# Nanobody mutations at the interface with a Bradyrhizobium DUF6894 protein

The target is a DUF6894 domain-containing protein from Bradyrhizobium.

Target sequence: MPRYYFDLKDGNGTTPDEEGLDLRDLDAAQDEAARSLGGMAHDAVATLSGSGAEQMEIEVRDDAGPVMTVRFSFAISRNKVS

Starting nanobody (numbered sequentially along the chain): QVQLQESGGGLVQAGGSLRLSCAASERISPNYAVGWFRQGPGKEREFAAAIVWYGGTTYYADSVKGRFTISRDNDKNTVYLQMNSLKPDDTAVYYCAARRRYFGDDLGDEDSYTYWGQGTQVTVSS

The predicted pose of the binder on its target:
Amino acid sequence: MPRYYFDLKDGNGTTPDEEGLDLRDLDAAQDEAARSLGGMAHDAVATLSGSGAEQMEIEVRDDAGPVMTVRFSFAISRNKVS
Amino acid sequence: QVQLQESGGGLVQAGGSLRLSCAASERISPNYAVGWFRQGPGKEREFAAAIVWYGGTTYYADSVKGRFTISRDNDKNTVYLQMNSLKPDDTAVYYCAARRRYFGDDLGDEDSYTYWGQGTQVTVSS
Repeated sequence: MPRYYFDLKDGNGTTPDEEGLDLRDLDAAQDEAARSLGGMAHDAVATLSGSGAEQMEIEVRDDAGPVMTVRFSFAISRNKVS
Repeated sequence: QVQLQESGGGLVQAGGSLRLSCAASERISPNYAVGWFRQGPGKEREFAAAIVWYGGTTYYADSVKGRFTISRDNDKNTVYLQMNSLKPDDTAVYYCAARRRYFGDDLGDEDSYTYWGQGTQVTVSS
């Protein structure tokens, strides 16, 4: 099985995935990246206070290099301060 | 492979406090959650608390809410469990565990945790 690496890129920079996962194919790697990013996006929204924006992405790599990028962004614009 | 090592267990009087530590051998990826489980004498292992690595959201079993606080230190790859107002019923072996975290997961489901520490004994005397 190919090994895929899931690097997180967000406002704090890049967190490389040094461990990786052995997954059946590219569709499995896409599912892993999307489900992981979805969980992280949910958790990021839960910690926001007030107006803000989040941009985050997972770059999926295999041994030959980058194979896909999954991106999530959201923004909160509050019309009432309190 | 992530290896987890608990420390900080011991004997404490009822009403006292202890802080457990769980050190990870490698950087914990943002898509992980770390939890504490405990197994008292003659009981099944049960969930106590968990923290999601990205964002730091925490979850607690009802039996420990308000008394236990889970936290983490990203730079030290360490998770802490601060246990206050300890009761004899808190006597257990406390296990640190880690799992990949996906949206909608039940962080109290011990079967989903793939990495486990060896446990540290906490004994609360009356």

All structures and binding effects are computed predictions, and none has been tested experimentally.

## Step 1: p.Ser29Gly

Binder Ser29, in CDR1, grazes target Asp17. With glycine in its place, binding is expected to stay level with the template (the best design so far). Gly29 has no stable contact, while binder Pro30 gains packing against target Met40. The serine appears dispensable, but the mutation is not kept.

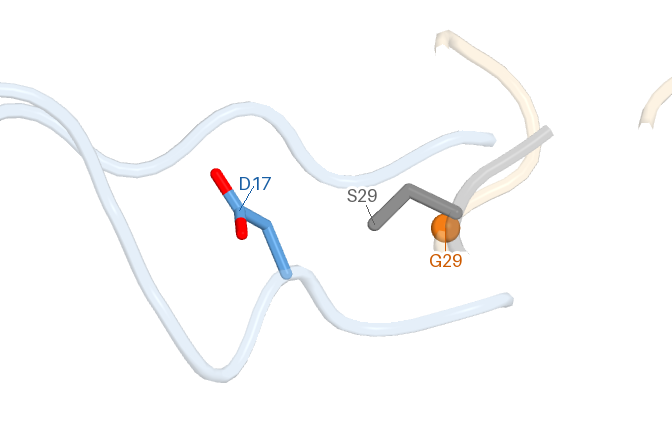
Mutation p.Ser29Gly near target Asp17, with the old residue gray, the new one orange and target residues blue. These views use one predicted model apiece and draw its polar contacts as dashes; the text follows the consensus of the predictions, so the two can differ.

## Step 2: p.Tyr32Asp

Binder Tyr32, in CDR1, lightly contacts target Glu19. Against the template, p.Tyr32Asp is predicted to give a far poorer binder. The variant cannot be placed reliably on the target. The new carboxylate is probably repelled by the acidic loop carrying Glu19.

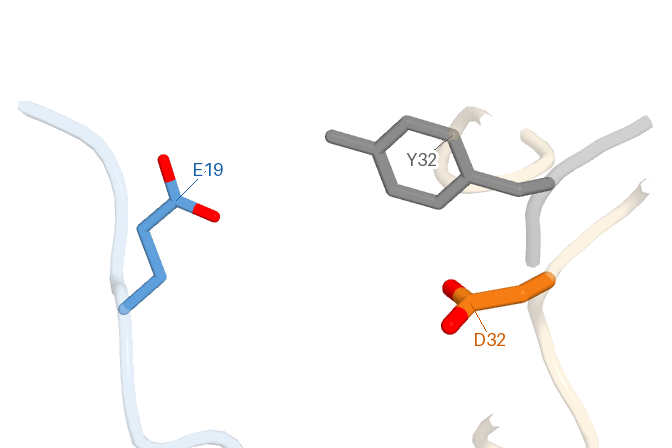
Mutation p.Tyr32Asp beside target Glu19.

## Step 3: p.Tyr102Phe

Binder Tyr102, in CDR3, lies along the target helix at Glu32, Arg35 and Ser36 and hydrogen-bonds to Glu32. Following p.Tyr102Phe, predicted binding is reduced. No dependable binding geometry emerges. Phenylalanine lacks only the hydroxyl, which suggests that the polar link to Glu32 matters.

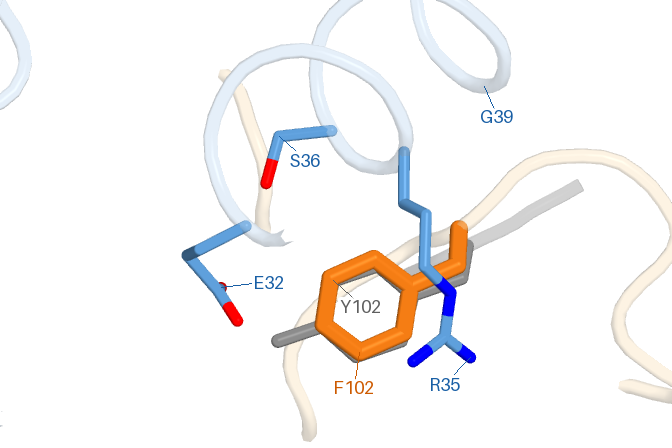
Mutation p.Tyr102Phe with target Glu32, Arg35, Ser36 and Gly39.

## Step 4: p.Arg100Pro

Binder Arg100, in CDR3, forms a salt bridge with target Glu32 and rests against Leu21. Once proline replaces it, binding is expected to fall sharply. The modeled complex becomes uncertain. Proline removes the charge and constrains the backbone, and either could be responsible.

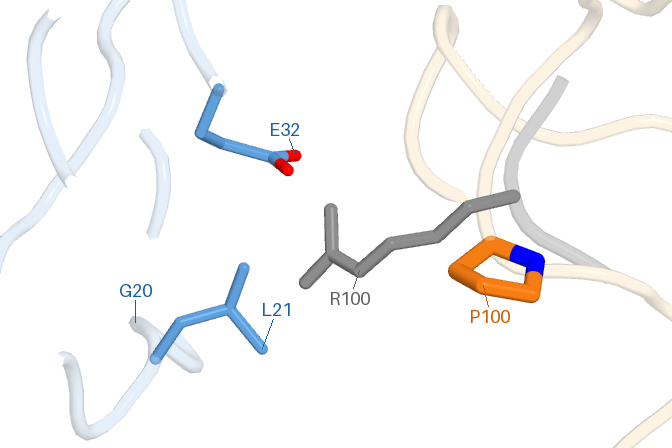
The p.Arg100Pro variant laid onto the template's pose, with target Gly20, Leu21 and Glu32.

## Step 5: p.Arg27Met

Binder Arg27, in CDR1, brushes target Thr15 and Pro16. Against the template, p.Arg27Met is predicted to leave binding essentially unchanged. Met27 finds no lasting partner, consistent with a peripheral position. The starting design remains the template.

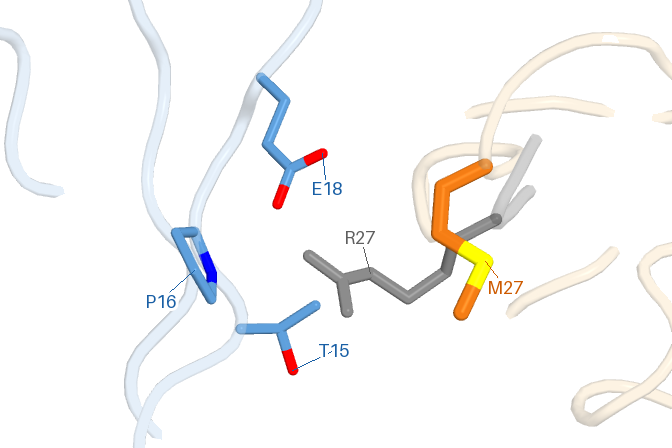
Mutation p.Arg27Met near target Thr15, Pro16 and Glu18.

## Step 6: p.Thr57Gly

Binder Thr57, in CDR2, makes marginal contact with target Asp43, Ala46 and Thr47. Following p.Thr57Gly, predicted binding is enhanced, and the variant becomes the template. Gly57 has no stable contact itself. Binder Tyr54 gains a hydrogen bond to target Glu54, and binder Arg100 moves its salt bridge from target Glu32 to Glu19. The benefit seems indirect, perhaps a small resettling of the loops.

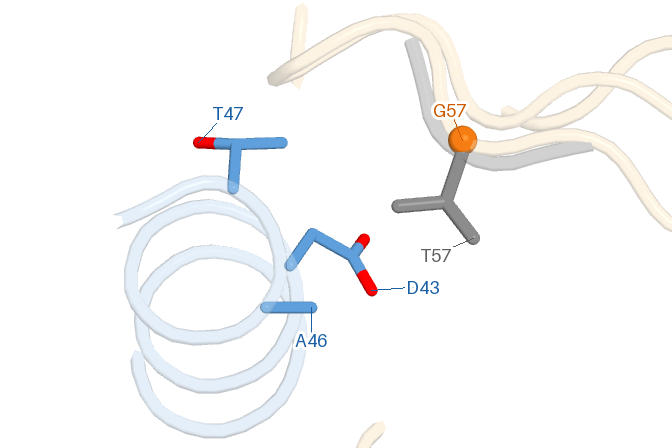
Mutation p.Thr57Gly with target Asp43, Ala46 and Thr47.

## Step 7: p.Asn31His

Binder Asn31, in CDR1, hydrogen-bonds to target Ser36 and packs against Met40. With histidine here, binding is expected to increase, and the mutation is carried forward. His31 keeps those contacts and reaches target Phe6, packing against it and hydrogen-bonding to its backbone. Binder Arg100 regains target Glu32, while binder Tyr54 loses target Ala44 and Glu54. The larger polar ring probably helps by spanning the target's helix and strand.

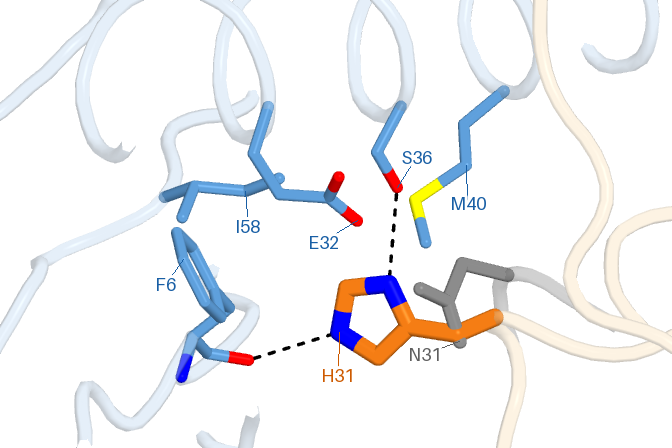
Mutation p.Asn31His with target Phe6, Glu32, Ser36, Met40 and Ile58.

## Step 8: p.Gly55Arg

Binder Gly55, in CDR2, has no persistent target contact. Against the template, p.Gly55Arg is predicted to give a better binder, and it is adopted. Arg55 lies against target Asp43 and Ala44, hydrogen-bonds to Thr47 and forms a salt bridge with Glu54. Binder Tyr32 and Arg101 gain packing against target Glu19 and Gly39, respectively. A long cationic side chain appears to suit this acidic patch.

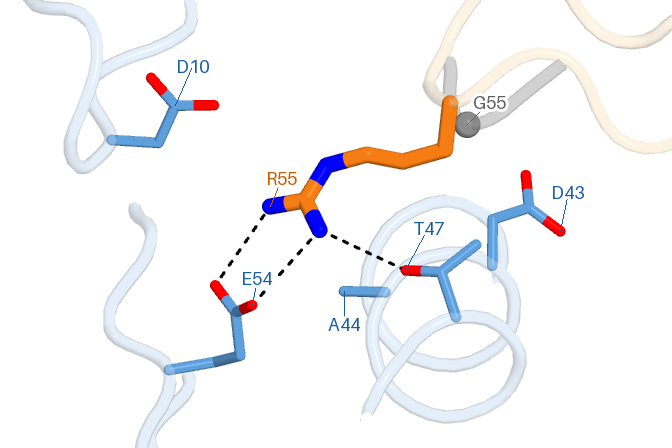
Mutation p.Gly55Arg with target Asp10, Asp43, Ala44, Thr47 and Glu54.

## Step 9: p.Gly57Thr

This mutation restores threonine at binder position 57, where glycine has no stable target contact. Following the reversion, predicted binding is about the same, so the template keeps Gly57. Thr57 only skims target Asp43. The earlier advantage of glycine seems to depend on context, fading once binder His31 and Arg55 are present.

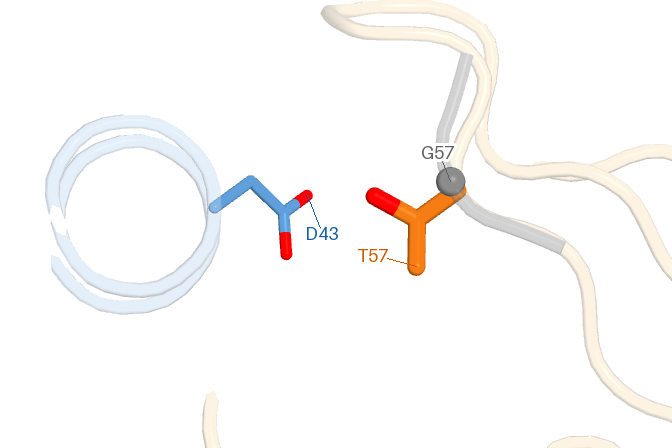
Mutation p.Gly57Thr beside target Asp43.

## Step 10: p.Tyr115Arg

Binder Tyr115, in CDR3, hydrogen-bonds to target Glu19. Once arginine is introduced, binding is expected to stay level, and the template is unchanged. Arg115 forms a salt bridge with the same glutamate, so one polar interaction apparently substitutes for another.

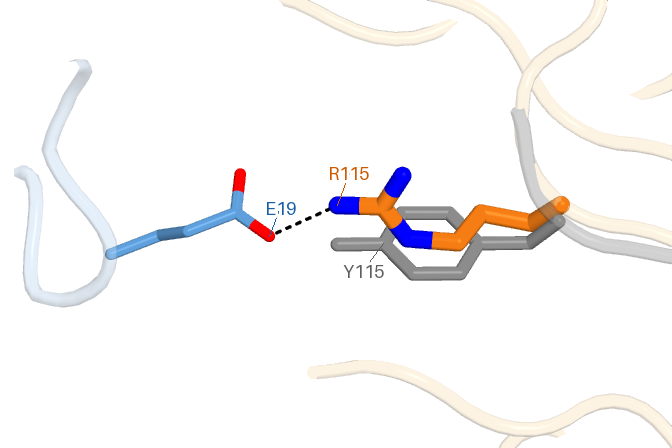
Mutation p.Tyr115Arg beside target Glu19.

## Step 11: p.Asp105Pro

Binder Asp105, in CDR3, makes no sustained contact with the target. Against the template, p.Asp105Pro is predicted to give a much poorer binder. Pro105 also lacks a target partner, but binder Tyr102 loses its hydrogen bond to target Glu32. Binder Arg55 and Arg101 lose packing against target Asp43 and Gly39, respectively, although binder His31 gains target Asp17. Proline may distort the loop that positions the contacting residues.

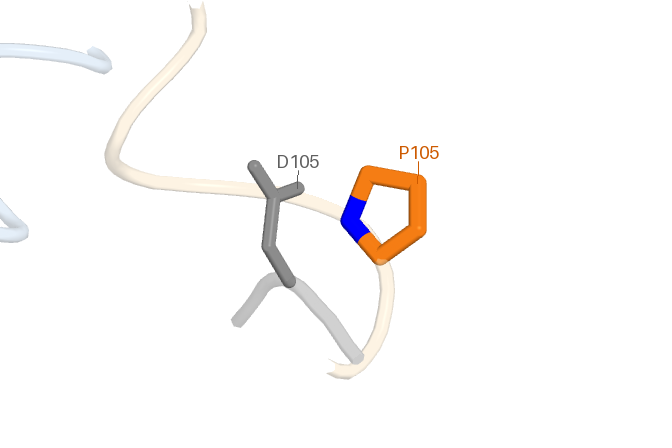
Mutation p.Asp105Pro, with no target residue close enough to be drawn.

## Step 12: p.Phe103Leu

Binder Phe103, in CDR3, covers target Gly38, Gly39 and His42 and shares a backbone-to-backbone hydrogen bond with Arg35. Following p.Phe103Leu, predicted binding is essentially unaltered, and Phe103 stays. Leu103 reproduces these contacts, although binder Arg101 loses packing against target Gly39. Hydrophobic bulk seems sufficient here without an aromatic ring.

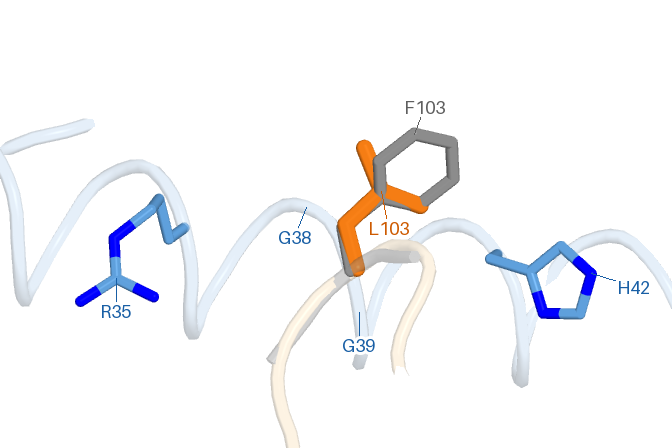
Mutation p.Phe103Leu with target Arg35, Gly38, Gly39 and His42.

## Step 13: p.Arg55Asp

Binder Arg55 contacts target Asp43, Ala44 and Thr47 and pairs with Glu54. With aspartate in its place, binding is expected to decrease steeply. The variant has no trustworthy bound orientation. Charge reversal likely turns attraction to the target's carboxylates into repulsion.

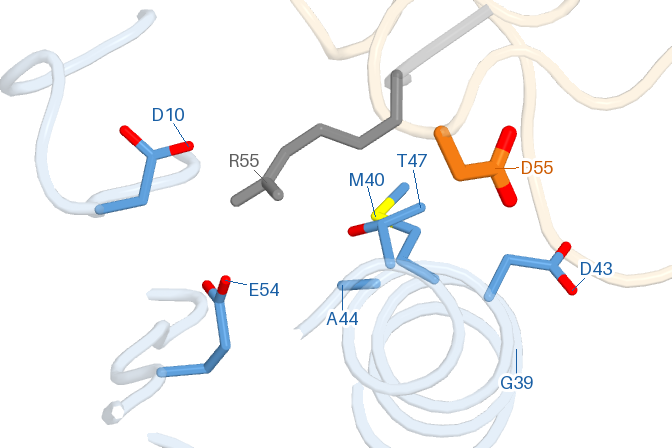
Mutation p.Arg55Asp with target residues including Asp10, Asp43, Ala44, Thr47 and Glu54.

## Step 14: p.Arg100Met

Binder Arg100 now forms salt bridges with target Asp17, Glu19 and Glu32 and rests against Leu21. Against the template, p.Arg100Met is predicted to give a far weaker binder. Met100 merely grazes target Glu32. Binder His31 loses its bond to target Ser36 while gaining Leu8, and binder Tyr32 loses packing against target Glu19. Since flexible methionine also fares badly, the missing charge probably explains much of the proline result too.

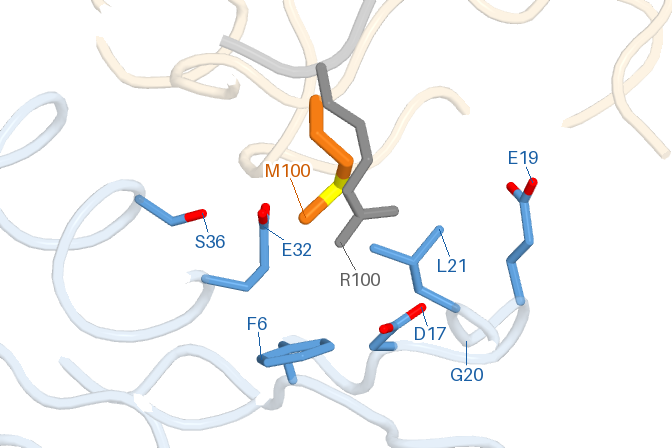
Mutation p.Arg100Met with target residues including Asp17, Glu19, Leu21 and Glu32.

## Step 15: p.His31Ile

Binder His31 packs against target Phe6 and Met40 and hydrogen-bonds to Ser36 and the Phe6 backbone. Following p.His31Ile, predicted binding is greatly reduced. Ile31 retains only Met40. Among other shifts, binder Tyr32 loses target Glu19, and binder Glu26 comes close to that like charge. The site apparently needs hydrogen bonding and reach that branched, apolar isoleucine cannot supply.

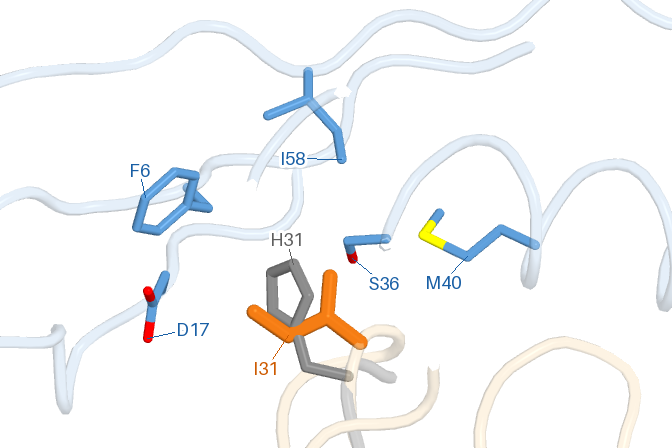
Mutation p.His31Ile with target Phe6, Asp17, Ser36, Met40 and Ile58.

## Step 16: p.Tyr102Arg

Binder Tyr102 hydrogen-bonds to target Glu32 and lies against it, Arg35 and Ser36. Once arginine takes its place, binding is expected to match the template, which keeps Tyr102. Arg102 packs against target Glu32 and Arg35 and forms a salt bridge with Glu32, while binder Arg100 loses its own bridge to that residue. Together with the phenylalanine result, this suggests that the position needs a polar partner for Glu32.

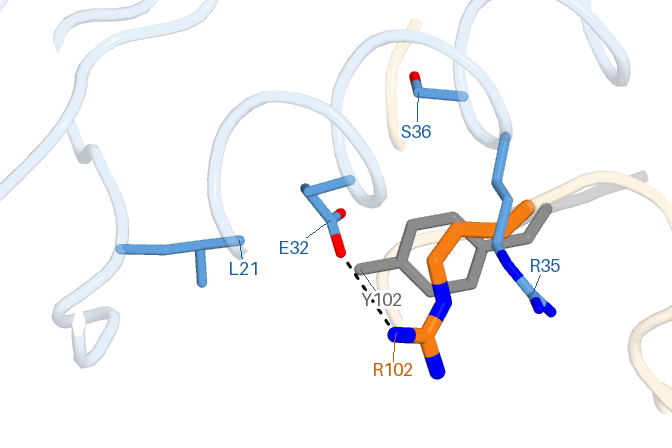
Mutation p.Tyr102Arg with target Leu21, Glu32, Arg35 and Ser36.

## Step 17: p.Phe103Tyr

Binder Phe103 sits over target Gly38, Gly39 and His42, with its backbone bonded to that of Arg35. Against the template, p.Phe103Tyr is predicted to give a poorer binder. Tyr103 instead packs against target Glu32, Arg35 and Ser36 and hydrogen-bonds to Glu32. The hydroxyl may draw the ring from its own patch toward the site that binder Tyr102 serves in the template.

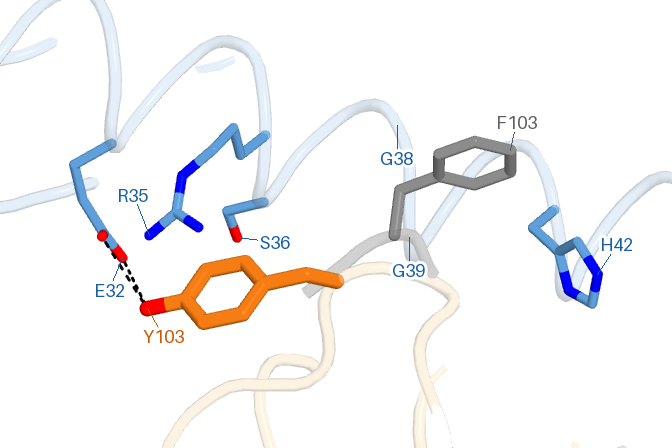
Mutation p.Phe103Tyr with target Glu32, Arg35, Ser36, Gly38, Gly39 and His42.

## Step 18: p.Arg55Lys

Binder Arg55 pairs with target Glu54, hydrogen-bonds to Thr47 and lies against Asp43 and Ala44. Following p.Arg55Lys, predicted binding is about the same, and arginine is retained. Lys55 preserves the salt bridge and packing without the Thr47 bond, so charge and length seem to matter most.

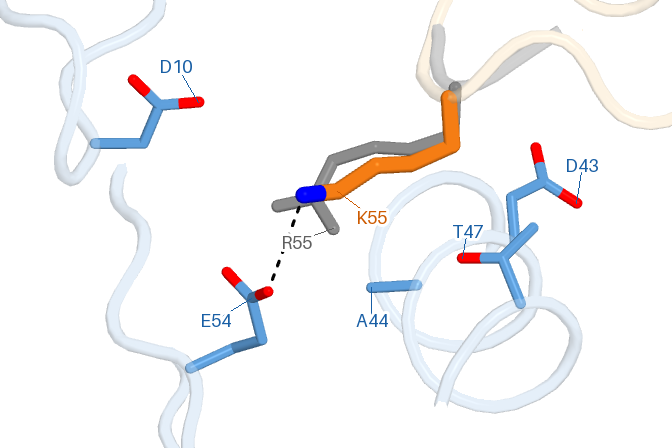
Mutation p.Arg55Lys with target Asp10, Asp43, Ala44, Thr47 and Glu54.

## Step 19: p.Tyr32Trp

Binder Tyr32 now both packs against and hydrogen-bonds to target Glu19. With tryptophan here, binding is expected to drop markedly. Trp32 hardly reaches Glu19, binder Arg100 loses its salt bridge to it, and binder Glu26 brings a like charge nearby. Binder Arg55 and Arg101 also lose packing. With aspartate likewise disfavored, tyrosine's size and hydroxyl appear well matched to this spot.

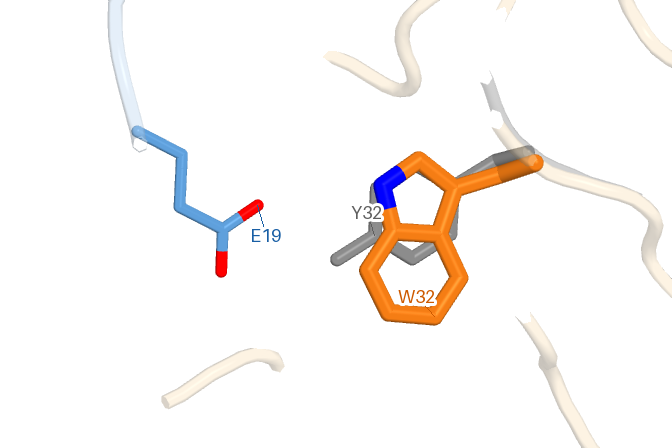
Mutation p.Tyr32Trp beside target Glu19.

## Resulting design: p.Asn31His + p.Gly55Arg + p.Thr57Gly

The best design overall is the template established in step 8. It is predicted to bind far better than the starting nanobody, and its interface is modeled with confidence.

Final sequence: QVQLQESGGGLVQAGGSLRLSCAASERISPHYAVGWFRQGPGKEREFAAAIVWYRGGTYYADSVKGRFTISRDNDKNTVYLQMNSLKPDDTAVYYCAARRRYFGDDLGDEDSYTYWGQGTQVTVSS

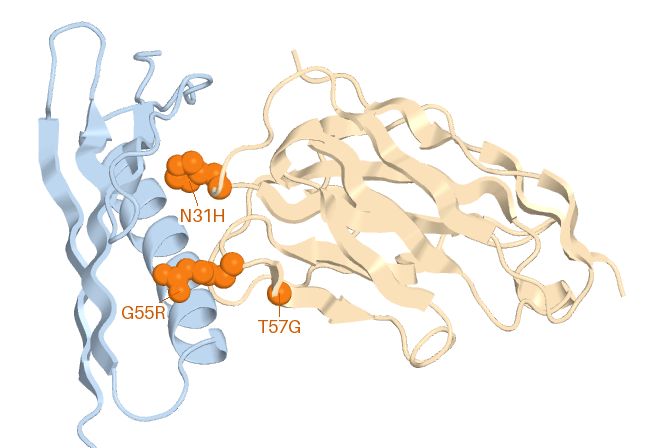
The whole final complex, with the target pale blue, the binder pale orange and side chains that differ from the start as orange spheres.

## What the predictions favor

The predictions favor long, positively charged side chains facing the target's acidic patches. Binder Arg100 engages target Asp17, Glu19 and Glu32, while arginine or lysine at binder position 55 reaches target Glu54. Binder Arg101 pairs with target Asp43, and binder Pro30 and Tyr54 pack against target Leu8, though none of these is varied.

Hydrogen-bonding side chains carry much of the remaining interface. On the binder, the models prefer histidine at 31, tyrosine at 32, and tyrosine or arginine at 102 and 115. Position 103 suits apolar phenylalanine or leucine over the glycines of the target helix. Positions 27 and 29 tolerate the mutations tried, and glycine at 57 helps only in the earlier template.

The binder changes predicted to harm binding are aspartate at 32 or 55, loss of the charge at 100, apolar replacements at 31 or 102, tryptophan at 32 and tyrosine at 103. Proline is also best avoided at 100 and at 105, even though the latter has no stable target contact.